The starting design is an antibody Fv that sits across a helical face of large ribosomal subunit protein uL13. All structures and changes in binding here are predicted rather than measured.

Target sequence: MKIIDGKNAVLGRLASYAAKEALKGEDIVILNCEQVIITGNKRDIRETFESKRRRVGSGQKGPKHSRTADKIVKRTIRGMLPNHRKGRGKIALKKINCFIGIPKEFEKRKKISGKREKKTKFISVKEISK

Starting design: VH: QVQLVQSGAEVKKPGASVKVSCKASGYTFTKYLIQWVRQAPGQGLEWMGEIFPLFGETEYTENFKDRVTMTRDTSTSTVYMELSSLRSEDTAVYYCARQDISKGGYLTFDVWGQGTLVTVSS VL: DIQMTQSPSSLSASVGDRVTITCGASENIGDDLNWYQQKPGKAPKLLIYGADNLEDGVPSRFSGSGSGTDFTLTISSLQPEDFATYYCQNTKLFPITFGQGTKVEIK

Computed backbone of the complex, before any changes:
């Protein structure tokens, strides 16, 4: 099991790491999902996410708090996994557990830092998750 | 067929900027990160950074963070790399490559563009 | 950053020779190591992924071995089309880094 602190981790790189480790059979926990960042132009990222939400939102399947930070992180990981009839990607996805903040069971556990050097332009997953 | 097709060679003067395009086809554009790698004449491969087309999220190496900008257009499945304040040392072939993780969870650059030669000379 | 050091920088060999190229990592990268082949004027081509897995369509004369910090690419019987530059690549967490390359030339 690998427990990753998502604070200031860059979403795409974090998701790539989690997806590849889960495909190798590792259990992955991602904490502080609301503090994960998306680097780049804030307005462009927000507009892109809102445009994508409108397109998906025409179906409106489970989108209320489904836009919560933990679900955004997990959906990003899911999008990187292979789609297998046997559910190899599904098996890997079940190994990935994402959380807002730090649940009590993980407070005293050793954590891998996902942190990168600060970027000048970014938006947090919290800001996208409204 | 998975393919990355890059824009043509460019000749630039020092201080100018260059914008190289990389058009993806044959796969779901937003599923895969696109990597940028350059190679100076007679030299090895230098990783510059990456873009995640899903949100336009970027990461750059320290050497390039102040001069490089990567963007994408999801409607045309195209990524762009812009390098500003060009120097003669920026003369290189610039490659885009797709990041793949589907092979046993190993991360690879499985498909590469053909490369774009950028020549910076007075 | 994880440094990748290849040896030798270049070598000369004849068709049919067994060729061995090494790659050392500055810290343990497990099996997160790939090998690429690059011919002049062409983009790199993936040969080996995850230290020892042969990419589809790559001839079986290519093999990879190693884990941790020490890795080897072997060409069991060099063919004329194998004269190229070979690169190892670290794919453990960011940043992704390449070895400096090994040029294999005809003797």
């Amino acid at each position: 099991m690998k427990i990753i602190d998502g604070k200031n981790a860059v979403l795409g790189r974090l998701a790539s790491y989690a997806a590849k480790e889960a495909l190798k059979g590792e259990d992955i926990v991602i904490l502080n999902c609301e503090q994960v960042i998306i680097t780049g132009n804030k307005r462009d990222i927000r507009e892109t996410f809102e445009s994508k939400r409108r397109r998906v939102g025409s179906g409106q399947k489970g989108p209320k708090h489904s836009r919560t930070a933990d679900k955004i992180v997990k959906r990003t990981i899911r999008g990187m996994l292979p789609n297998h009839r046997k559910g190899r990607g599904k098996i890997a996805l079940k190994k990935i557990n994402c959380f807002i903040g730090i649940p009590k069971e993980f407070e005293k556990r050793k954590k891998i830092s996902g942190k990168r050097e600060k970027k000048t332009k970014f938006i947090s997953v919290k800001e996208i998750s409204k | 067929q998975v393919q990355l097709v890059q824009s043509g060679a460019e000749v630039k003067k020092p201080g100018a900027s260059v914008k190289v395009s990389c058009k993806a086809s044959g796969y779901t554009f937003t599923k895969y990160l696109i990597q940028w790698v350059r190679q100076a004449p007679g030299q090895g491969l230098e990783w510059m950074g990456e873009i995640f087309p899903l949100f336009g999220e970027t990461e750059y190496t320290e050497n390039f963070k102040d001069r490089v900008t990567m963007t994408r257009d999801t409607s045309t499945s195209t990524v762009y790399m812009e390098l500003s304040s060009l120097r003669s040392e920026d003369t290189a072939v610039y490659y885009c490559a797709r990041q793949d993780i589907s092979k046993g969870g190993y991360l690879t650059f499985d498909v590469w563009g053909q490369g774009t030669l950028v020549t910076v000379s007075s | 950053d994880i440094q990748m050091t290849q040896s030798p920088s270049s070598l000369s060999a004849s068709v049919g020779d067994r060729v061995t190229i090494t790659c050392g990592a500055s810290e343990n990268i497990g099996d997160d190591l790939n090998w690429y082949q690059q011919k002049p004027g062409k983009a790199p081509k993936l040969l080996i992924y995850g230290a020892d897995n042969l990419e589809d369509g790559v001839p079986s004369r290519f093999s990879g071995s190693g884990s941790g910090t020490d890795f080897t690419l072997t060409i069991s019987s060099l063919q004329p089309e194998d004269f190229a530059t070979y690169y190892c690549q670290n794919t453990k967490l960011f940043p992704i880094t390449f070895g400096q390359g090994t040029k294999v030339e005809i003797k």

Numbering runs sequentially along each chain. Heavy CDR-H2 covers the target's Val10 to Arg13 and a nearby strand, while CDR-H3 lies along the helix from Ser16 to Lys24. Light Asp31 and Asp32 meet that helix's lysines.

## Heavy I101F and G105F

Heavy I101F with G105F: keep or toss? Toss; predicted binding is far worse.

Heavy Ile101 rests against the target's Ala19, Leu23 and Met80, while Gly105 skims Lys20, Leu23, Lys24 and Arg88. The variant has no reliable modelled pose. The rings may crowd the helix, but neither can be blamed individually.

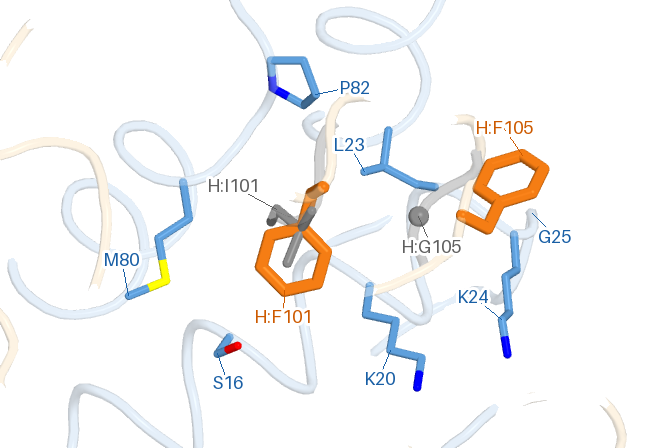
Heavy I101F and G105F near target Lys20, Leu23 and Met80, with old side chains gray, new ones orange and target residues blue. The close-ups each come from a single predicted structure, whose polar contacts are dashed; only those that persist from model to model count as bonds in the text.

## Heavy Q99S

What does heavy Q99S do to predicted affinity? It reduces it sharply.

Gln99, in CDR-H3, hydrogen-bonds to the target's Arg13 and Ser16. Serine is also polar, but probably too short to reach them, and no convincing complex emerges.

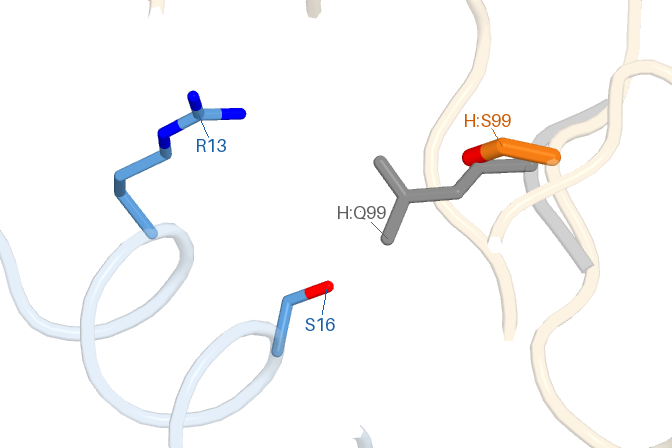
Heavy Q99S beside target Arg13 and Ser16.

## Heavy E50W and G105R

Do heavy E50W and G105R leave the target bound more firmly? No, far less firmly in the prediction.

Heavy Glu50, in CDR-H2, forms a salt bridge with target Arg13, which tryptophan cannot do. Arginine at heavy 105 would also bring positive charge near the target's lysines. Either could hurt, and the pose is too uncertain to say which.

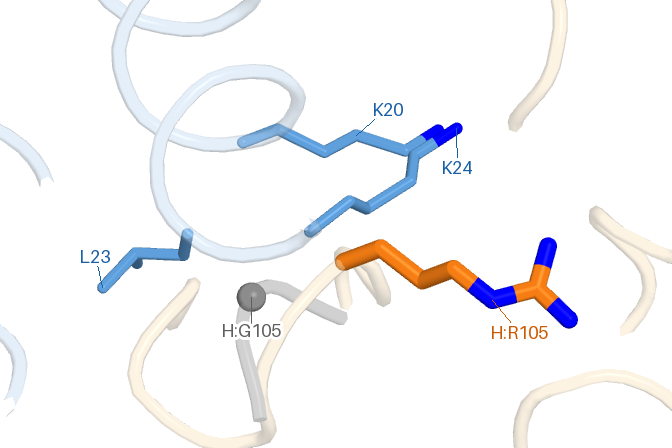
Heavy G105R beside target Lys20, Leu23 and Lys24.

## Heavy F52Y and E57D

Is the variant with heavy F52Y and E57D a stronger or weaker binder? Stronger, as modelled, so both mutations carry forward.

In CDR-H2, Tyr52 keeps phenylalanine's contacts with target Gly12, Thr76 and Met80. The shorter Asp57 still touches Val10 and Ile38 and hydrogen-bonds to Gly12's backbone, but gives up Glu57's contacts with Leu11 and Thr39.

Elsewhere, heavy Leu33 gains packing against Ser16 and Met80, and heavy Glu59 against Arg116. Heavy Ile101 leaves Met80, and heavy Thr58 loses a backbone bond to Thr39. The loops may settle more snugly overall, though neither mutation can take sole credit.

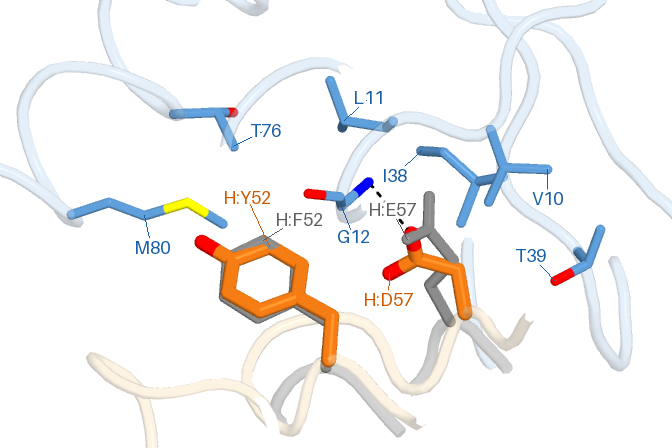
Heavy F52Y and E57D among target Val10, Gly12, Ile38, Thr76 and Met80.

## Heavy E50Y and G104S

Keep or toss heavy E50Y with G104S? Toss; computed binding falls far below the best design so far.

Tyrosine removes the charge that pairs with target Arg13. Serine adds a side chain where heavy Gly104 brushes the target's Leu23, Lys24 and Arg88. No dependable pose results, leaving the lost salt bridge a suspect only.

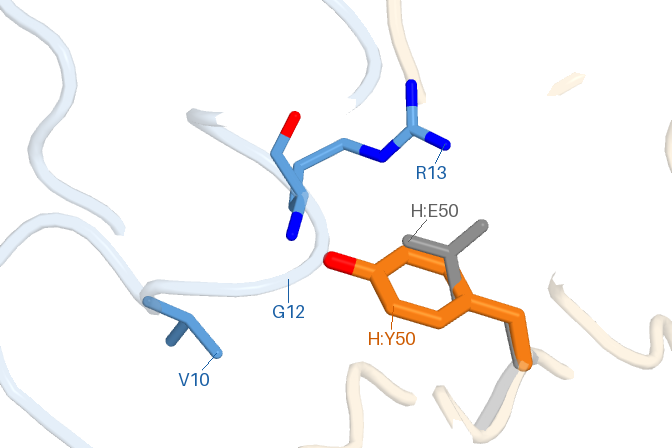
Heavy E50Y, laid onto the earlier design's pose, beside target Val10, Gly12 and Arg13.

## Heavy L54I

How does heavy L54I affect affinity? It is predicted to lower it greatly.

Leu54, in CDR-H2, leans against target Lys52; with isoleucine, the complex has no trustworthy pose. Branching closer to the backbone might disturb the loop, but the contacts do not explain so large a loss.

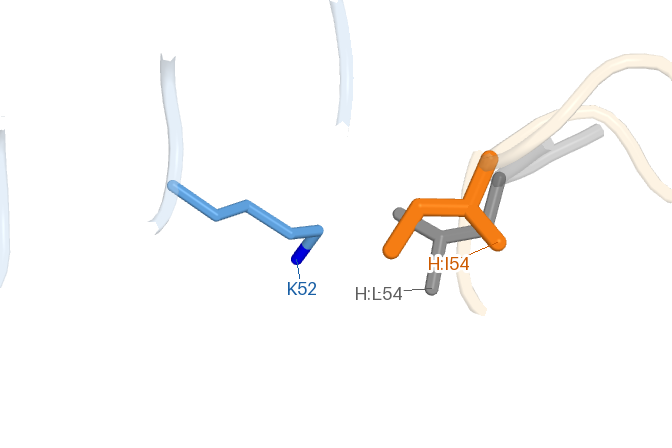
Heavy L54I beside target Lys52.

## Heavy I101M and S102E

Is the target held more firmly with heavy I101M and S102E? No, the predicted hold is weaker.

Heavy Ile101 now touches target Ala19, Lys20 and Leu23, and methionine drops Leu23. Heavy Ser102's backbone hydrogen bond to Arg88 also disappears. Glutamate might seem a natural partner for that arginine, yet it only grazes Arg88 and Pro82. Either loss could matter.

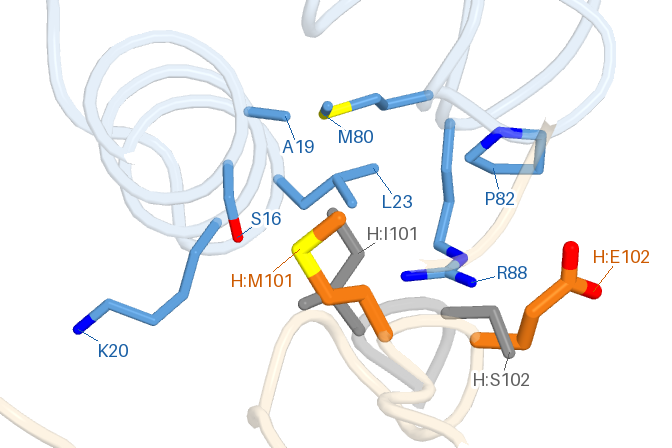
Heavy I101M and S102E near target Ala19, Lys20, Leu23, Pro82 and Arg88.

## Light P95L

Does light P95L make a stronger or weaker binder? Stronger, by prediction, and it joins the best design so far.

Pro95, in CDR-L3, has no consistent target contact, and leucine only brushes Arg13. Around it, though, light Phe94 gains a backbone hydrogen bond to Arg13, light Leu93 settles against Tyr17, and heavy Leu33 reaches Gly12. A like-charge encounter between light Lys92 and target Lys2 also disappears. The benefit is probably indirect, with the loop repositioning once proline's constraint is gone.

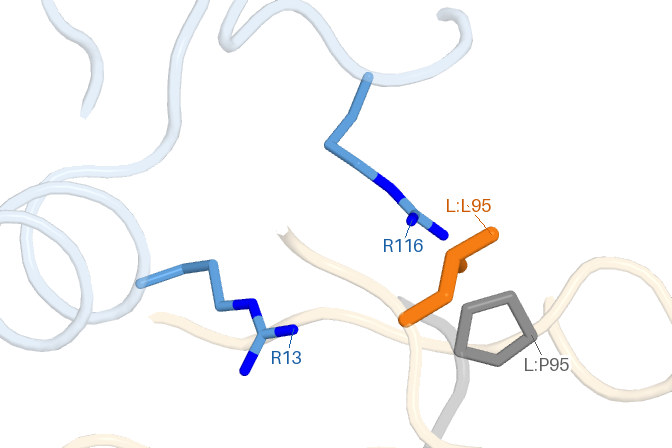
Light P95L near target Arg13 and Arg116.

## Heavy I101M and light L93R

Heavy I101M with light L93R: worth keeping? No; predicted binding worsens.

Heavy Met101 again misses target Leu23. Light Arg93 trades leucine's packing against Tyr17 for glancing contact with Tyr17 and Arg13, bringing positive charge to an already basic surface. Heavy Leu33 also loses Gly12. Methionine's repeated loss of Leu23 is suggestive, but that mutation has not been tested alone.

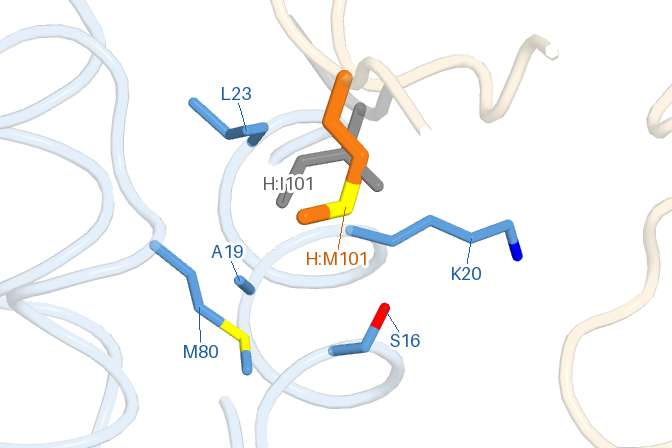
Heavy I101M near target Ala19, Lys20 and Leu23.

## Heavy E50W

What does heavy E50W alone do to affinity? It cuts predicted affinity steeply.

Tryptophan lies against target Val10, Gly12 and Arg13, but the salt bridge is gone. Heavy Leu33, Phe55 and Asp57 also lose contact with Gly12, Thr48 and Val10, respectively. Extra hydrophobic surface apparently cannot replace a compact, charged partner for Arg13, which fits both earlier variants with a ring here.

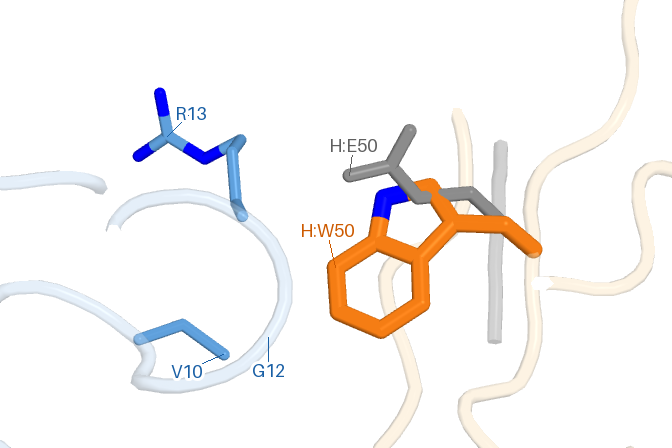
Heavy E50W beside target Val10, Gly12 and Arg13.

## Heavy G104S

Does heavy G104S alone tighten the hold on the target? No, the modelled hold is about as firm, and glycine stays.

Serine skims target Leu23, Lys24 and Arg88 just as glycine does, although light Phe94 loses its backbone bond to Arg13. This tolerance points to E50Y as the likelier problem in their earlier pairing.

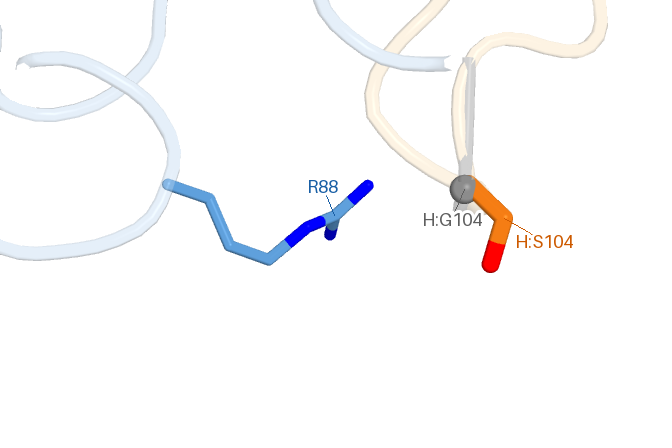
Heavy G104S beside target Arg88.

## Heavy I101F and G105L

Is the variant with heavy I101F and G105L stronger or weaker? Far weaker, in the prediction.

Both mutations enlarge CDR-H3 residues facing the target's Lys20 and Leu23, and no credible pose emerges. Crowding is plausible, but this pair shares I101F with the first variant, so the responsible position remains unclear.

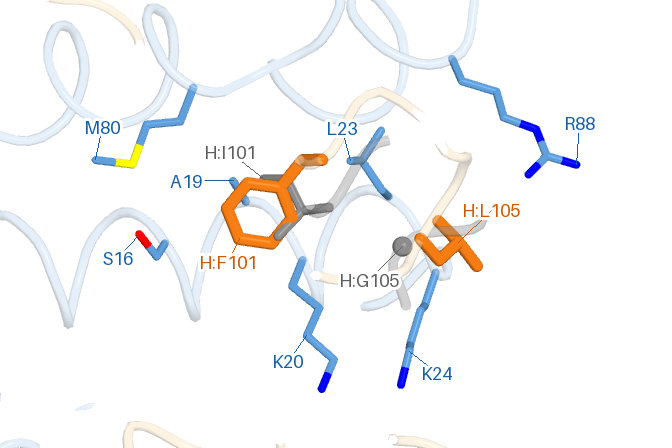
Heavy I101F and G105L near target Ala19, Lys20, Leu23 and Lys24.

## Light L93F

Light L93F: keep or toss? Either; predicted binding is about unchanged, so leucine stays.

A ring might be expected to stack with target Tyr17, but phenylalanine makes only slight contact where leucine packs. Heavy Leu33 loses Gly12, and light Lys92 again approaches target Lys2. These changes apparently cost little.

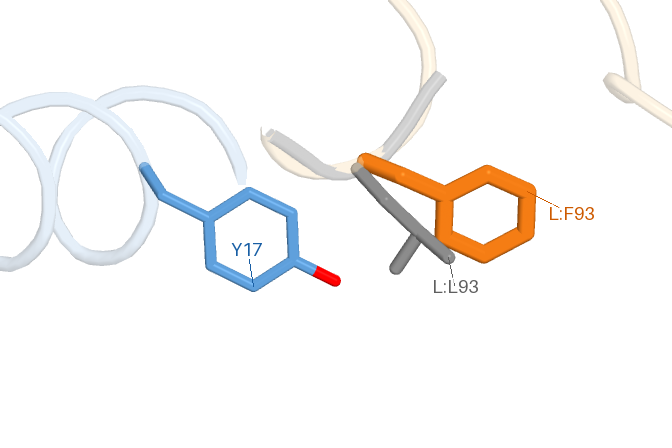
Light L93F beside target Tyr17.

## Heavy E59Q

What happens to affinity with heavy E59Q? Very little, as computed, and glutamate is retained.

Glutamine keeps this CDR-H2 position against target Val10, Arg13 and Arg116, replacing the Arg116 salt bridge with a hydrogen bond. Heavy Gln99 regains a bond to Arg13 while light Phe94 loses its own. Here, shape and polarity seem to matter more than charge.

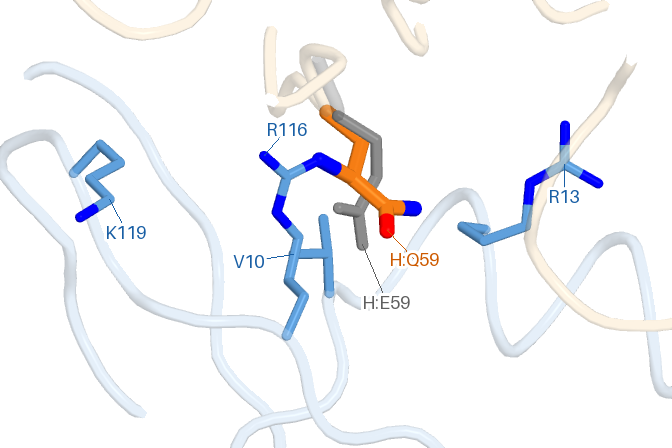
Heavy E59Q among target Val10, Arg13 and Arg116.

## What this target wants

The best design overall carries heavy F52Y, heavy E57D and light P95L. It is predicted to bind far better than the start, with a confidently modelled interface.

Final design: VH: QVQLVQSGAEVKKPGASVKVSCKASGYTFTKYLIQWVRQAPGQGLEWMGEIYPLFGDTEYTENFKDRVTMTRDTSTSTVYMELSSLRSEDTAVYYCARQDISKGGYLTFDVWGQGTLVTVSS VL: DIQMTQSPSSLSASVGDRVTITCGASENIGDDLNWYQQKPGKAPKLLIYGADNLEDGVPSRFSGSGSGTDFTLTISSLQPEDFATYYCQNTKLFLITFGQGTKVEIK

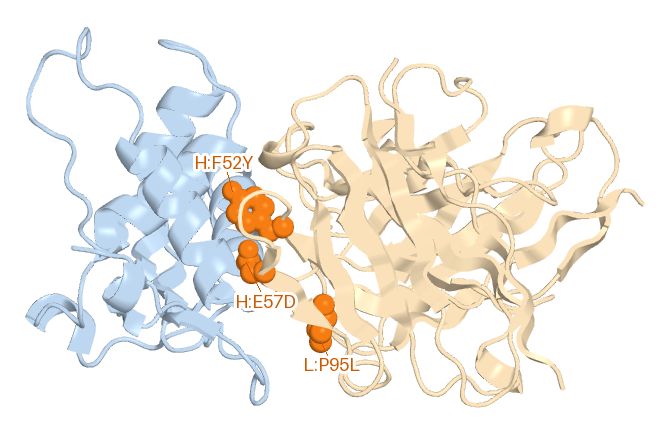
The final complex, with the target pale blue, the binder pale orange and side chains that differ from the start as orange spheres.

The predictions favor a binder built around target Arg13, with glutamate at heavy 50 for the salt bridge and leucine rather than proline at light 95, apparently helping light Phe94 engage. They also favor glutamine's reach toward Ser16 at heavy 99, leucine at heavy 54, and the Tyr52 and Asp57 pair around Gly12. Heavy Ile101 supplies hydrophobic contact with the helix, while light Asp31 and Asp32, never varied, pair with its lysines.

Heavy 59 tolerates glutamine, heavy 104 serine and light 93 phenylalanine, without predicted gain. The predictions argue against rings at heavy 50, serine at heavy 99 and isoleucine at heavy 54. Replacing heavy Ile101, Ser102 or Gly105, or putting arginine at light 93, also looks unfavorable, though that evidence comes only from paired mutations.